Scientist: The target is holo-[acyl-carrier-protein] synthase from Spiroplasma: MNKIGIDIIEIKRLRNWKKLFKKILHEDEIKIFQKFNTKKRKNEFLAGRWAAKEALMKILNKDITMNLINIGYKNNKPVFLNEGYENYNISISHETKYCVAVAIDLDFKEA

The starting minibinder is: DDDDDDDEDDRLIRLLVEAAAELIDEYAGPNTRFEIVYLASSDLSPKARARLIEALEEFLASRQ

Predicted complex (target, then binder):
Amino acid sequence: MNKIGIDIIEIKRLRNWKKLFKKILHEDEIKIFQKFNTKKRKNEFLAGRWAAKEALMKILNKDITMNLINIGYKNNKPVFLNEGYENYNISISHETKYCVAVAIDLDFKEA
Amino acid sequence: DDDDDDDEDDRLIRLLVEAAAELIDEYAGPNTRFEIVYLASSDLSPKARARLIEALEEFLASRQ
């Protein structure tokens, strides 16, 4: 059964990112986060990761500690890097005020 | 104020639909069926969240 999950996060909620990013980001994601030069980019990155991880947690119906979820990039697109997450895909979009994340679970295991 | 809220909601709906379409076109194809799992976002009013969920349901139905 294929599942789709959605989260939307207002980017300004992350203006206090110095207290939040270690709770949201995997250690590999922190390396990416720290390379951004502006507060705007840091906030957009945090919002995207938060929204994507919330969307995934909803389709799995599980409380996963967010900083254990590792989102990286393939072909300039966000992907989950965790083992066992191969069937999960995400899209992250931004506009001035909001970040939107959509996650899908393509369950090909049904036999 | 009311018009501004509707314009903002429309922009968010467009972002959501475009994000979903991008994923489905890349990974799933147009005939794939989905169970929609709704997320309550505390950042959106209940009205705006309902409109976004309805837009997603309409989009998925239109691709069947």

All structures and binding effects here are computed rather than measured, and may be mistaken.

Binder Leu44, in a loop, rests against target Ile8. Does L44Y push predicted affinity up or down?

Colleague: Neither, it seems. The tyrosine finds no steady partner, suggesting that the leucine's contact matters little here. The starting design stays.

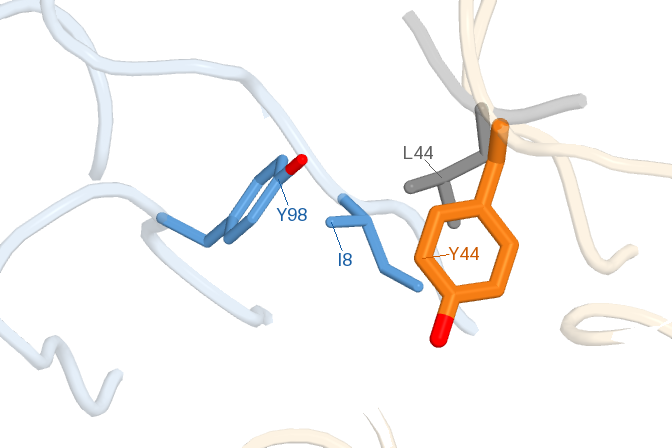
L44Y is shown with the old side chain gray, the new one orange, and target Ile8 and Tyr98 blue. Only one of the repeated predictions is pictured each time, with dashes for its possible hydrogen bonds; the discussion ignores those that don't recur across predictions.

Scientist: Binder Tyr27, in the first helix, touches target Asn89, and loop residue Ser42 hydrogen-bonds to target Arg13. Does the Y27Q, S42D variant retain less predicted affinity?

Colleague: No, about the same. Gln27 reaches target Asn89 and Ile104, while Asp42 makes no lasting contact. Neither replacement is kept.

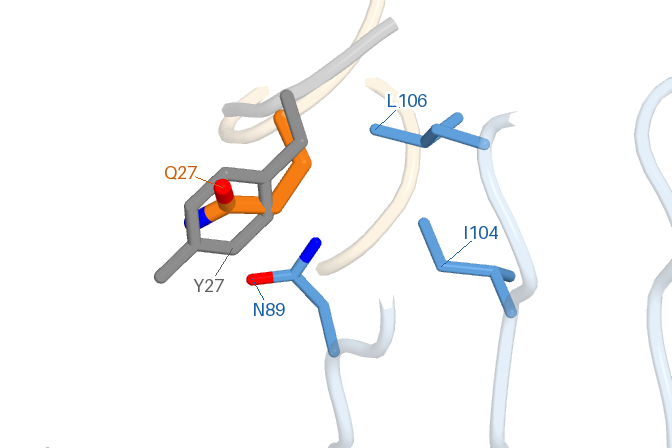
Y27Q is shown with target Asn89, Ile104 and Leu106.

Scientist: On the binder's strand, Val37 touches target Lys3 and Ile59 and pairs backbones with Ile4, while Tyr38 grazes target Lys58. Binder Ser41 hydrogen-bonds to target Ile8's backbone. Summarise the predicted consequence of V37Y, Y38F and S41P.

Colleague: Greatly enhanced binding, and all three carry forward. Tyr37 adds contact with target Lys58 and a backbone bond to Ile6. Phe38 covers target Ile6 and Ile8, and Pro41 meets Ile8 and Ile9. Binder Leu39 also gains backbone bonds to target Ile6 and Ile8. Longer strand pairing and more nonpolar burial probably help, though no single replacement can be credited.

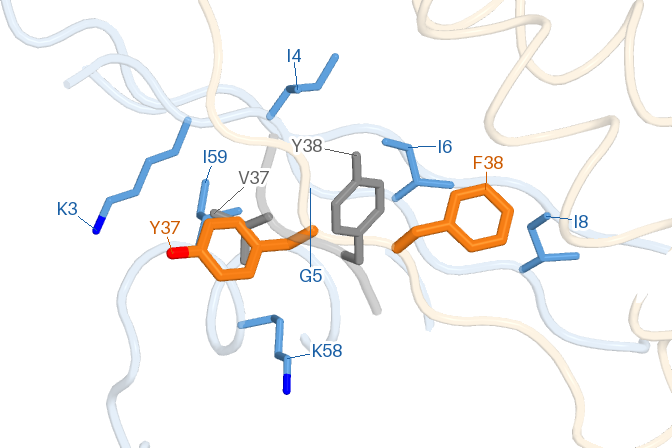
V37Y and Y38F are shown with target Lys3, Ile4, Ile6, Ile8, Lys58 and Ile59.

Scientist: Binder loop residue Arg33 bonds through its backbone to target Asn2. Does R33K improve the modelled fit?

Colleague: No, predicted binding is essentially unchanged, so Arg33 stays. Lysine makes the same bond, which needs no particular side chain.

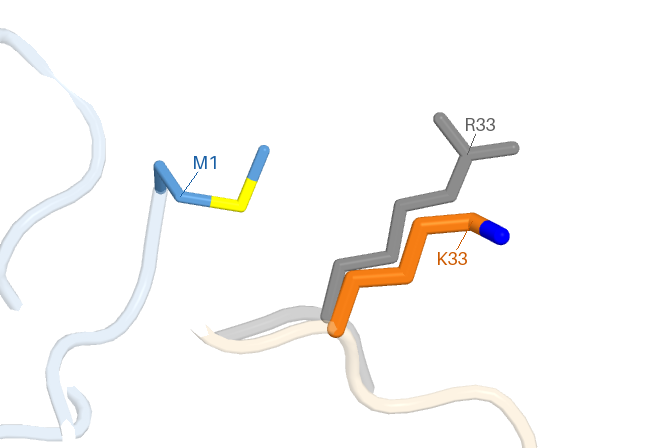
R33K is shown with target Met1.

Scientist: Binder Tyr37 lies against target Lys3, Lys58 and Ile59, and Pro41 against Ile8 and Ile9. Would you expect better or worse binding after Y37F and P41S?

Colleague: Worse, apparently, so both are dropped. Phe37 keeps the same contacts, and Ser41 gains hydrogen bonds to target Asp7, Ile8 and Arg13. The contacts don't explain the decline; losing proline's rigidity or tyrosine's hydroxyl might.

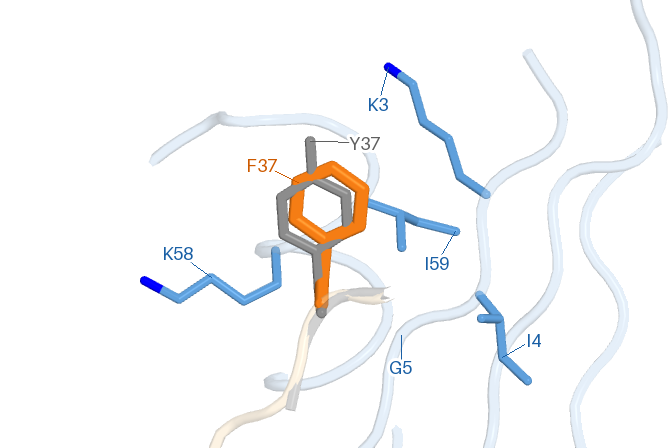
Y37F is shown with target Lys3, Ile4, Lys58 and Ile59.

Scientist: In the binder's first helix, Glu8 engages target Lys97 and Tyr98, Leu15 touches Ser93, His94 and Val100, and Ala19's backbone bonds to Ser91. Which way do E8A, L15G and A19P move predicted affinity?

Colleague: Far down, with no reliable bound arrangement, and they are discarded. Glycine and proline both tend to destabilise helices, and a salt bridge and a packing side chain disappear too. Any of these could contribute.

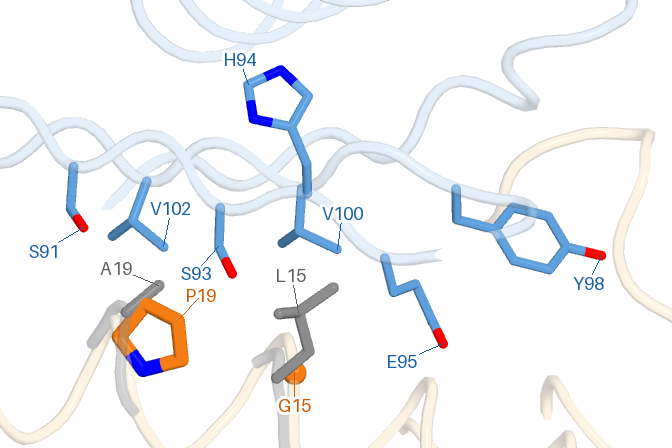
L15G and A19P are shown with target Ser91, Ser93, His94, Val100 and Val102.

Scientist: Binder Ile36 touches target Ile4, which Leu60 in the binder's second helix only brushes. Binder Phe38 covers target Ile6 and Ile8. Does the I36M, F38I, L60W variant retain less predicted affinity than the best design so far?

Colleague: Yes, far less, so it is set aside. The binder's placement becomes uncertain. Perhaps the reshaped strand side chains fit poorly, or the bulky tryptophan crowds them.

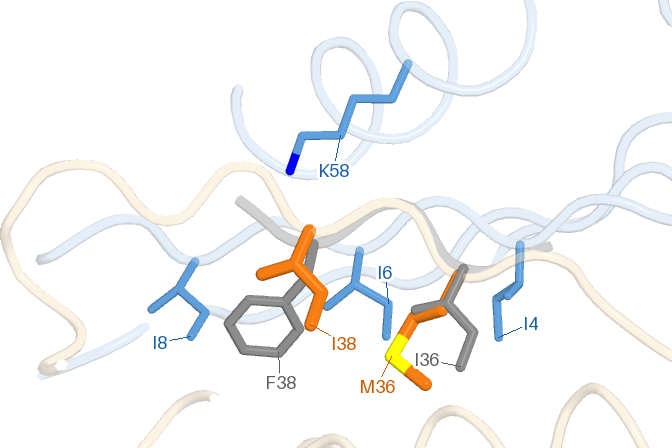
F38I and I36M are shown with target Ile4, Ile6 and Ile8.

Scientist: Binder Leu39 lies against target Asp7, Glu54 and Lys58, while binder Asp43 sits near the similarly charged target Glu10. What is the predicted consequence of L39K with D43S?

Colleague: Enhanced binding, and both are kept. Lys39 preserves the strand pairing and forms a salt bridge with target Glu54, while Ser43 hydrogen-bonds to Glu10. Both plausibly suit these acidic neighbours better, but their effects can't be separated.

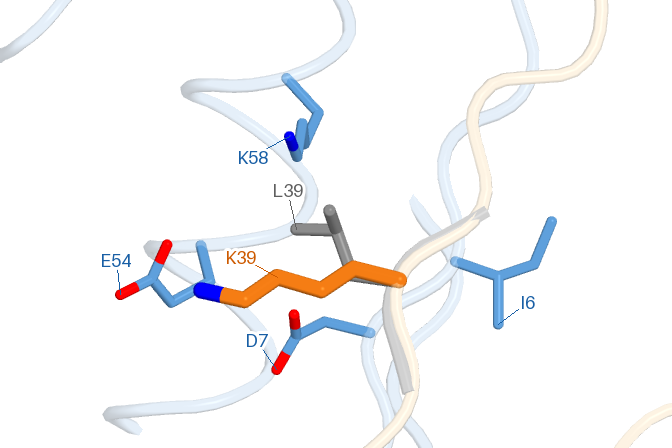
L39K is shown with target Ile6, Asp7, Glu54 and Lys58.

Scientist: Binder Glu22, in the first helix, hydrogen-bonds to target Ser91. Does E22R improve complementarity?

Colleague: No, predicted binding is about level, and Glu22 stays. Arginine bonds to both target Ser91 and Ser93, but an extra hydrogen bond may merely replace one with water.

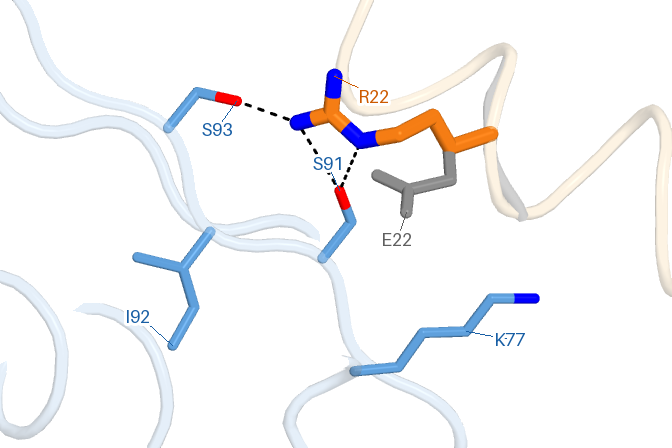
E22R is shown with target Lys77, Ser91 and Ser93.

Scientist: Nearby, binder Ala20 just reaches target Ile4 and Val102. Would modelled binding be better or worse after A20M plus E22Q, which changes that partner of Ser91?

Colleague: Worse, so neither stays. Met20 settles against target Ile4 and Val102, but Gln22 loses the bond to Ser91. That loss, or crowding by methionine, may outweigh the added packing.

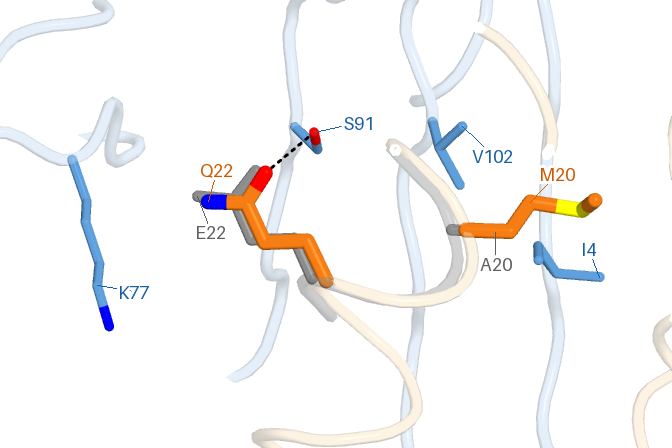
A20M and E22Q are shown with target Ile4, Ser91 and Val102.

Scientist: Binder Phe38 covers target Ile6 and Ile8, and Lys39 pairs with target Glu54. I'd welcome your opinion on whether F38M with K39R raises or lowers predicted affinity.

Colleague: Neither, it seems, and they aren't adopted. Met38 keeps only Ile6. Arg39 loses the salt bridge and sits near the positive target Lys58, yet retains the backbone bonds. The strand pairing may matter more than that salt bridge.

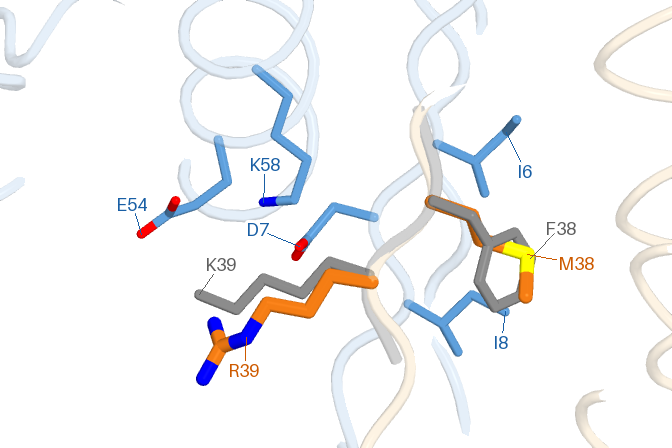
K39R and F38M are shown with target Ile6, Ile8, Glu54 and Lys58.

Scientist: Binder Pro41 currently touches target Ile8 and Tyr98. Does a variant combining P41S with F38M and K39R retain less predicted affinity than the best design so far?

Colleague: Yes, less, so it is dropped. Ser41 trades that packing for a backbone bond to target Ile8. Since the other two replacements were neutral together, this points to P41S. Proline probably helps by packing and by stiffening the loop.

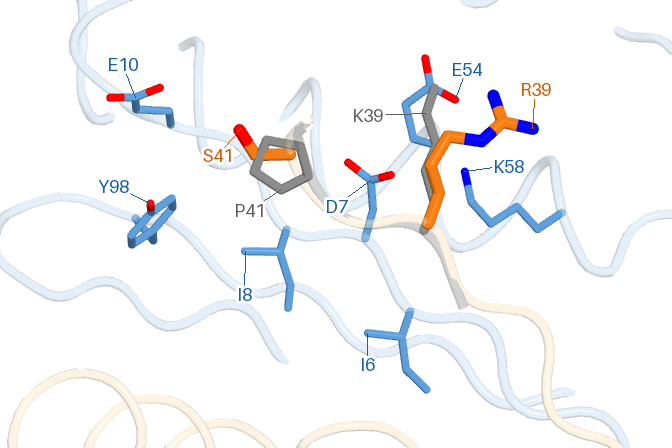
K39R and P41S are shown with target Ile6, Ile8, Lys58 and Tyr98.

Scientist: Binder helix residue Leu23 nestles among target Asn89, Ile90, Ser91, Val102 and Ile104. Binder loop residue Phe34 touches target Asn2, Lys3, Ile4, Ile104 and Leu106. Summarise the prediction for L23Y with F34L.

Colleague: Sharply reduced binding, without a dependable model of the complex, so both are rejected. Tyrosine may be too large for the first site, or leucine too small for the second.

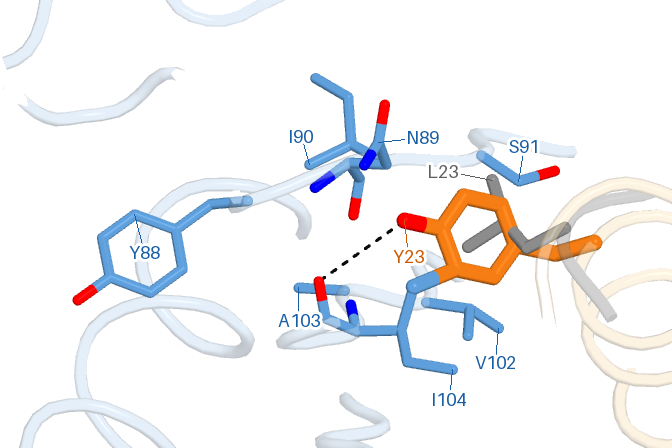
L23Y is shown with target Asn89, Ile90, Ser91, Val102 and Ile104.

Scientist: Binder helix residue Leu16 meets target Ile6 and Val100, and Arg33 has its backbone bond to target Asn2. Do L16K and R33F improve the fit?

Colleague: No, predicted binding worsens greatly, and neither is kept. No clear docking emerges. Burying lysine's charge among nonpolar residues is a likely cause, though R33F may contribute.

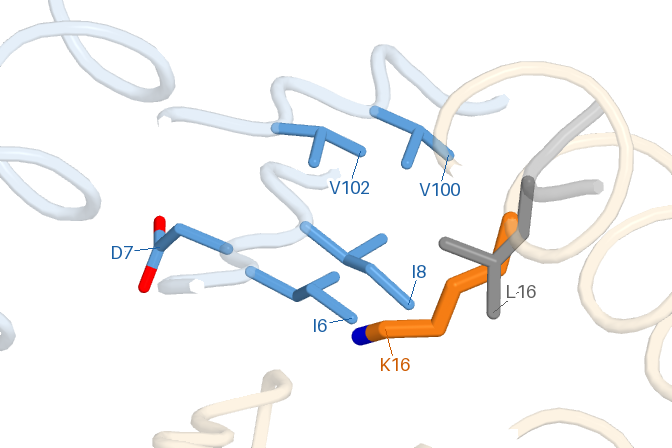
L16K is shown with target Ile6, Ile8, Val100 and Val102.

Scientist: Binder Glu22 bonds to target Ser91, and Leu23 fills the adjoining site by target Val102 and Ile104. Would you expect better or worse binding after E22D and L23Q?

Colleague: Much worse, so both are discarded. The shorter Asp22 scarcely reaches Ser91. Gln23 bonds to target Ile90's backbone but loses Val102. A polar group in that largely nonpolar site probably costs something, as may the lost serine bond.

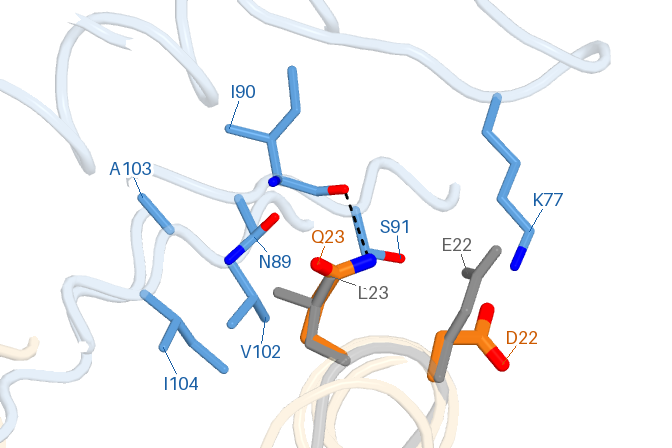
L23Q and E22D are shown with target Ile90, Ser91, Val102 and Ile104.

Scientist: Binder Ala19 makes only glancing contact with target Ser91, Ser93 and Val102. Does A19T push predicted affinity up or down?

Colleague: Up, and it carries forward. Thr19 fits against target Ser91, Ile92, Ser93, Val100 and Val102, hydrogen-bonding to Ser93 and, through its backbone, to Ser91. Its hydroxyl and methyl groups seem well matched to this mixture of serines and valines.

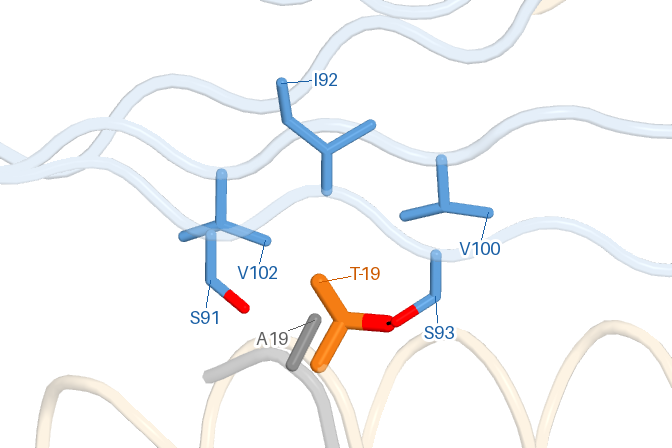
A19T is shown with target Ser91, Ile92, Ser93, Val100 and Val102.

Scientist: Binder Tyr27 touches target Asn89 and Ile104, Ile36 touches target Ile4, and Lys39 pairs backbones with target Ile6 and Ile8. Does the Y27T, I36L, K39N variant retain less predicted affinity?

Colleague: Yes, so the best design so far stands. Leu36 adds target Ile6, but Thr27 loses Ile104, and Asn39 loses the backbone pairing, touching only target Lys58. Binder Thr19 and Glu22 also lose their bonds to target Ser91. Shorter strand pairing is one plausible cause among several.

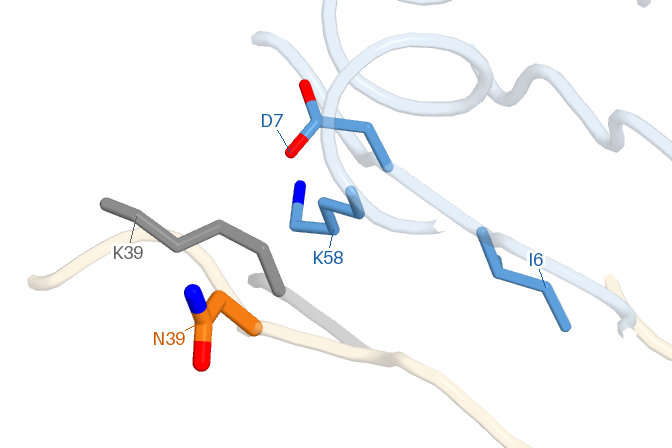
K39N is shown with target Ile6, Asp7 and Lys58.

Scientist: Binder Arg33 still bonds through its backbone to target Asn2. What is the predicted consequence of R33K in this design?

Colleague: Essentially unaltered binding, so Arg33 remains. Lysine again keeps the bond, suggesting that either positive side chain serves.

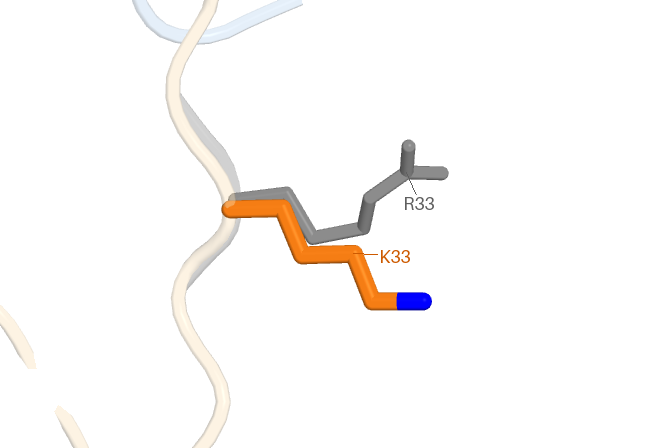
R33K is shown with no target residue near enough to draw.

Scientist: Which design is best overall?

Colleague: The one carrying A19T, V37Y, Y38F, L39K, S41P and D43S: DDDDDDDEDDRLIRLLVETAAELIDEYAGPNTRFEIYFKAPSSLSPKARARLIEALEEFLASRQ

It is predicted to bind far better than the start, and its interface is modelled with confidence.

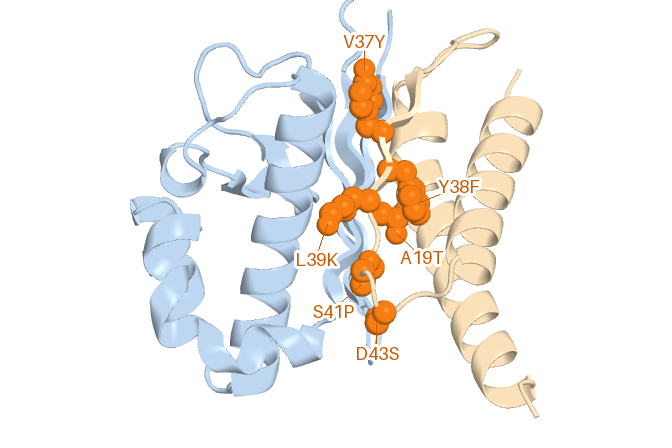
The final complex is shown with the target pale blue, the binder pale orange, and side chains that differ from the start as orange spheres.

Scientist: What does this target want from a binder?

Colleague: The predictions favor a binder strand, at positions 35 to 39, whose backbone pairs with target Asn2, Ile4, Ile6 and Ile8. Large, mostly nonpolar side chains accompany it in binder Phe34, Ile36, Tyr37 and Phe38, followed by proline at 41. Near the target's acidic residues, lysine at 39 and serine at 43 are favored as a pair, although the lysine's salt bridge is absent from the final model.

They also favor a helix lying across target Ser91, Ser93, Val100, Val102 and Ile104, with binder leucines at 15, 16 and 23, a compact threonine at 19, and a side chain at 22 that can hydrogen-bond to target Ser91.

They argue against serine at 41 and, less certainly because the replacements came in groups, against helix breakers at 15 and 19, a charge at 16, polar or oversized residues at 23, and tryptophan at 60. Extra hydrogen bonds alone do not reliably improve predicted binding; the favored designs keep the strand pairing and the nonpolar packing together.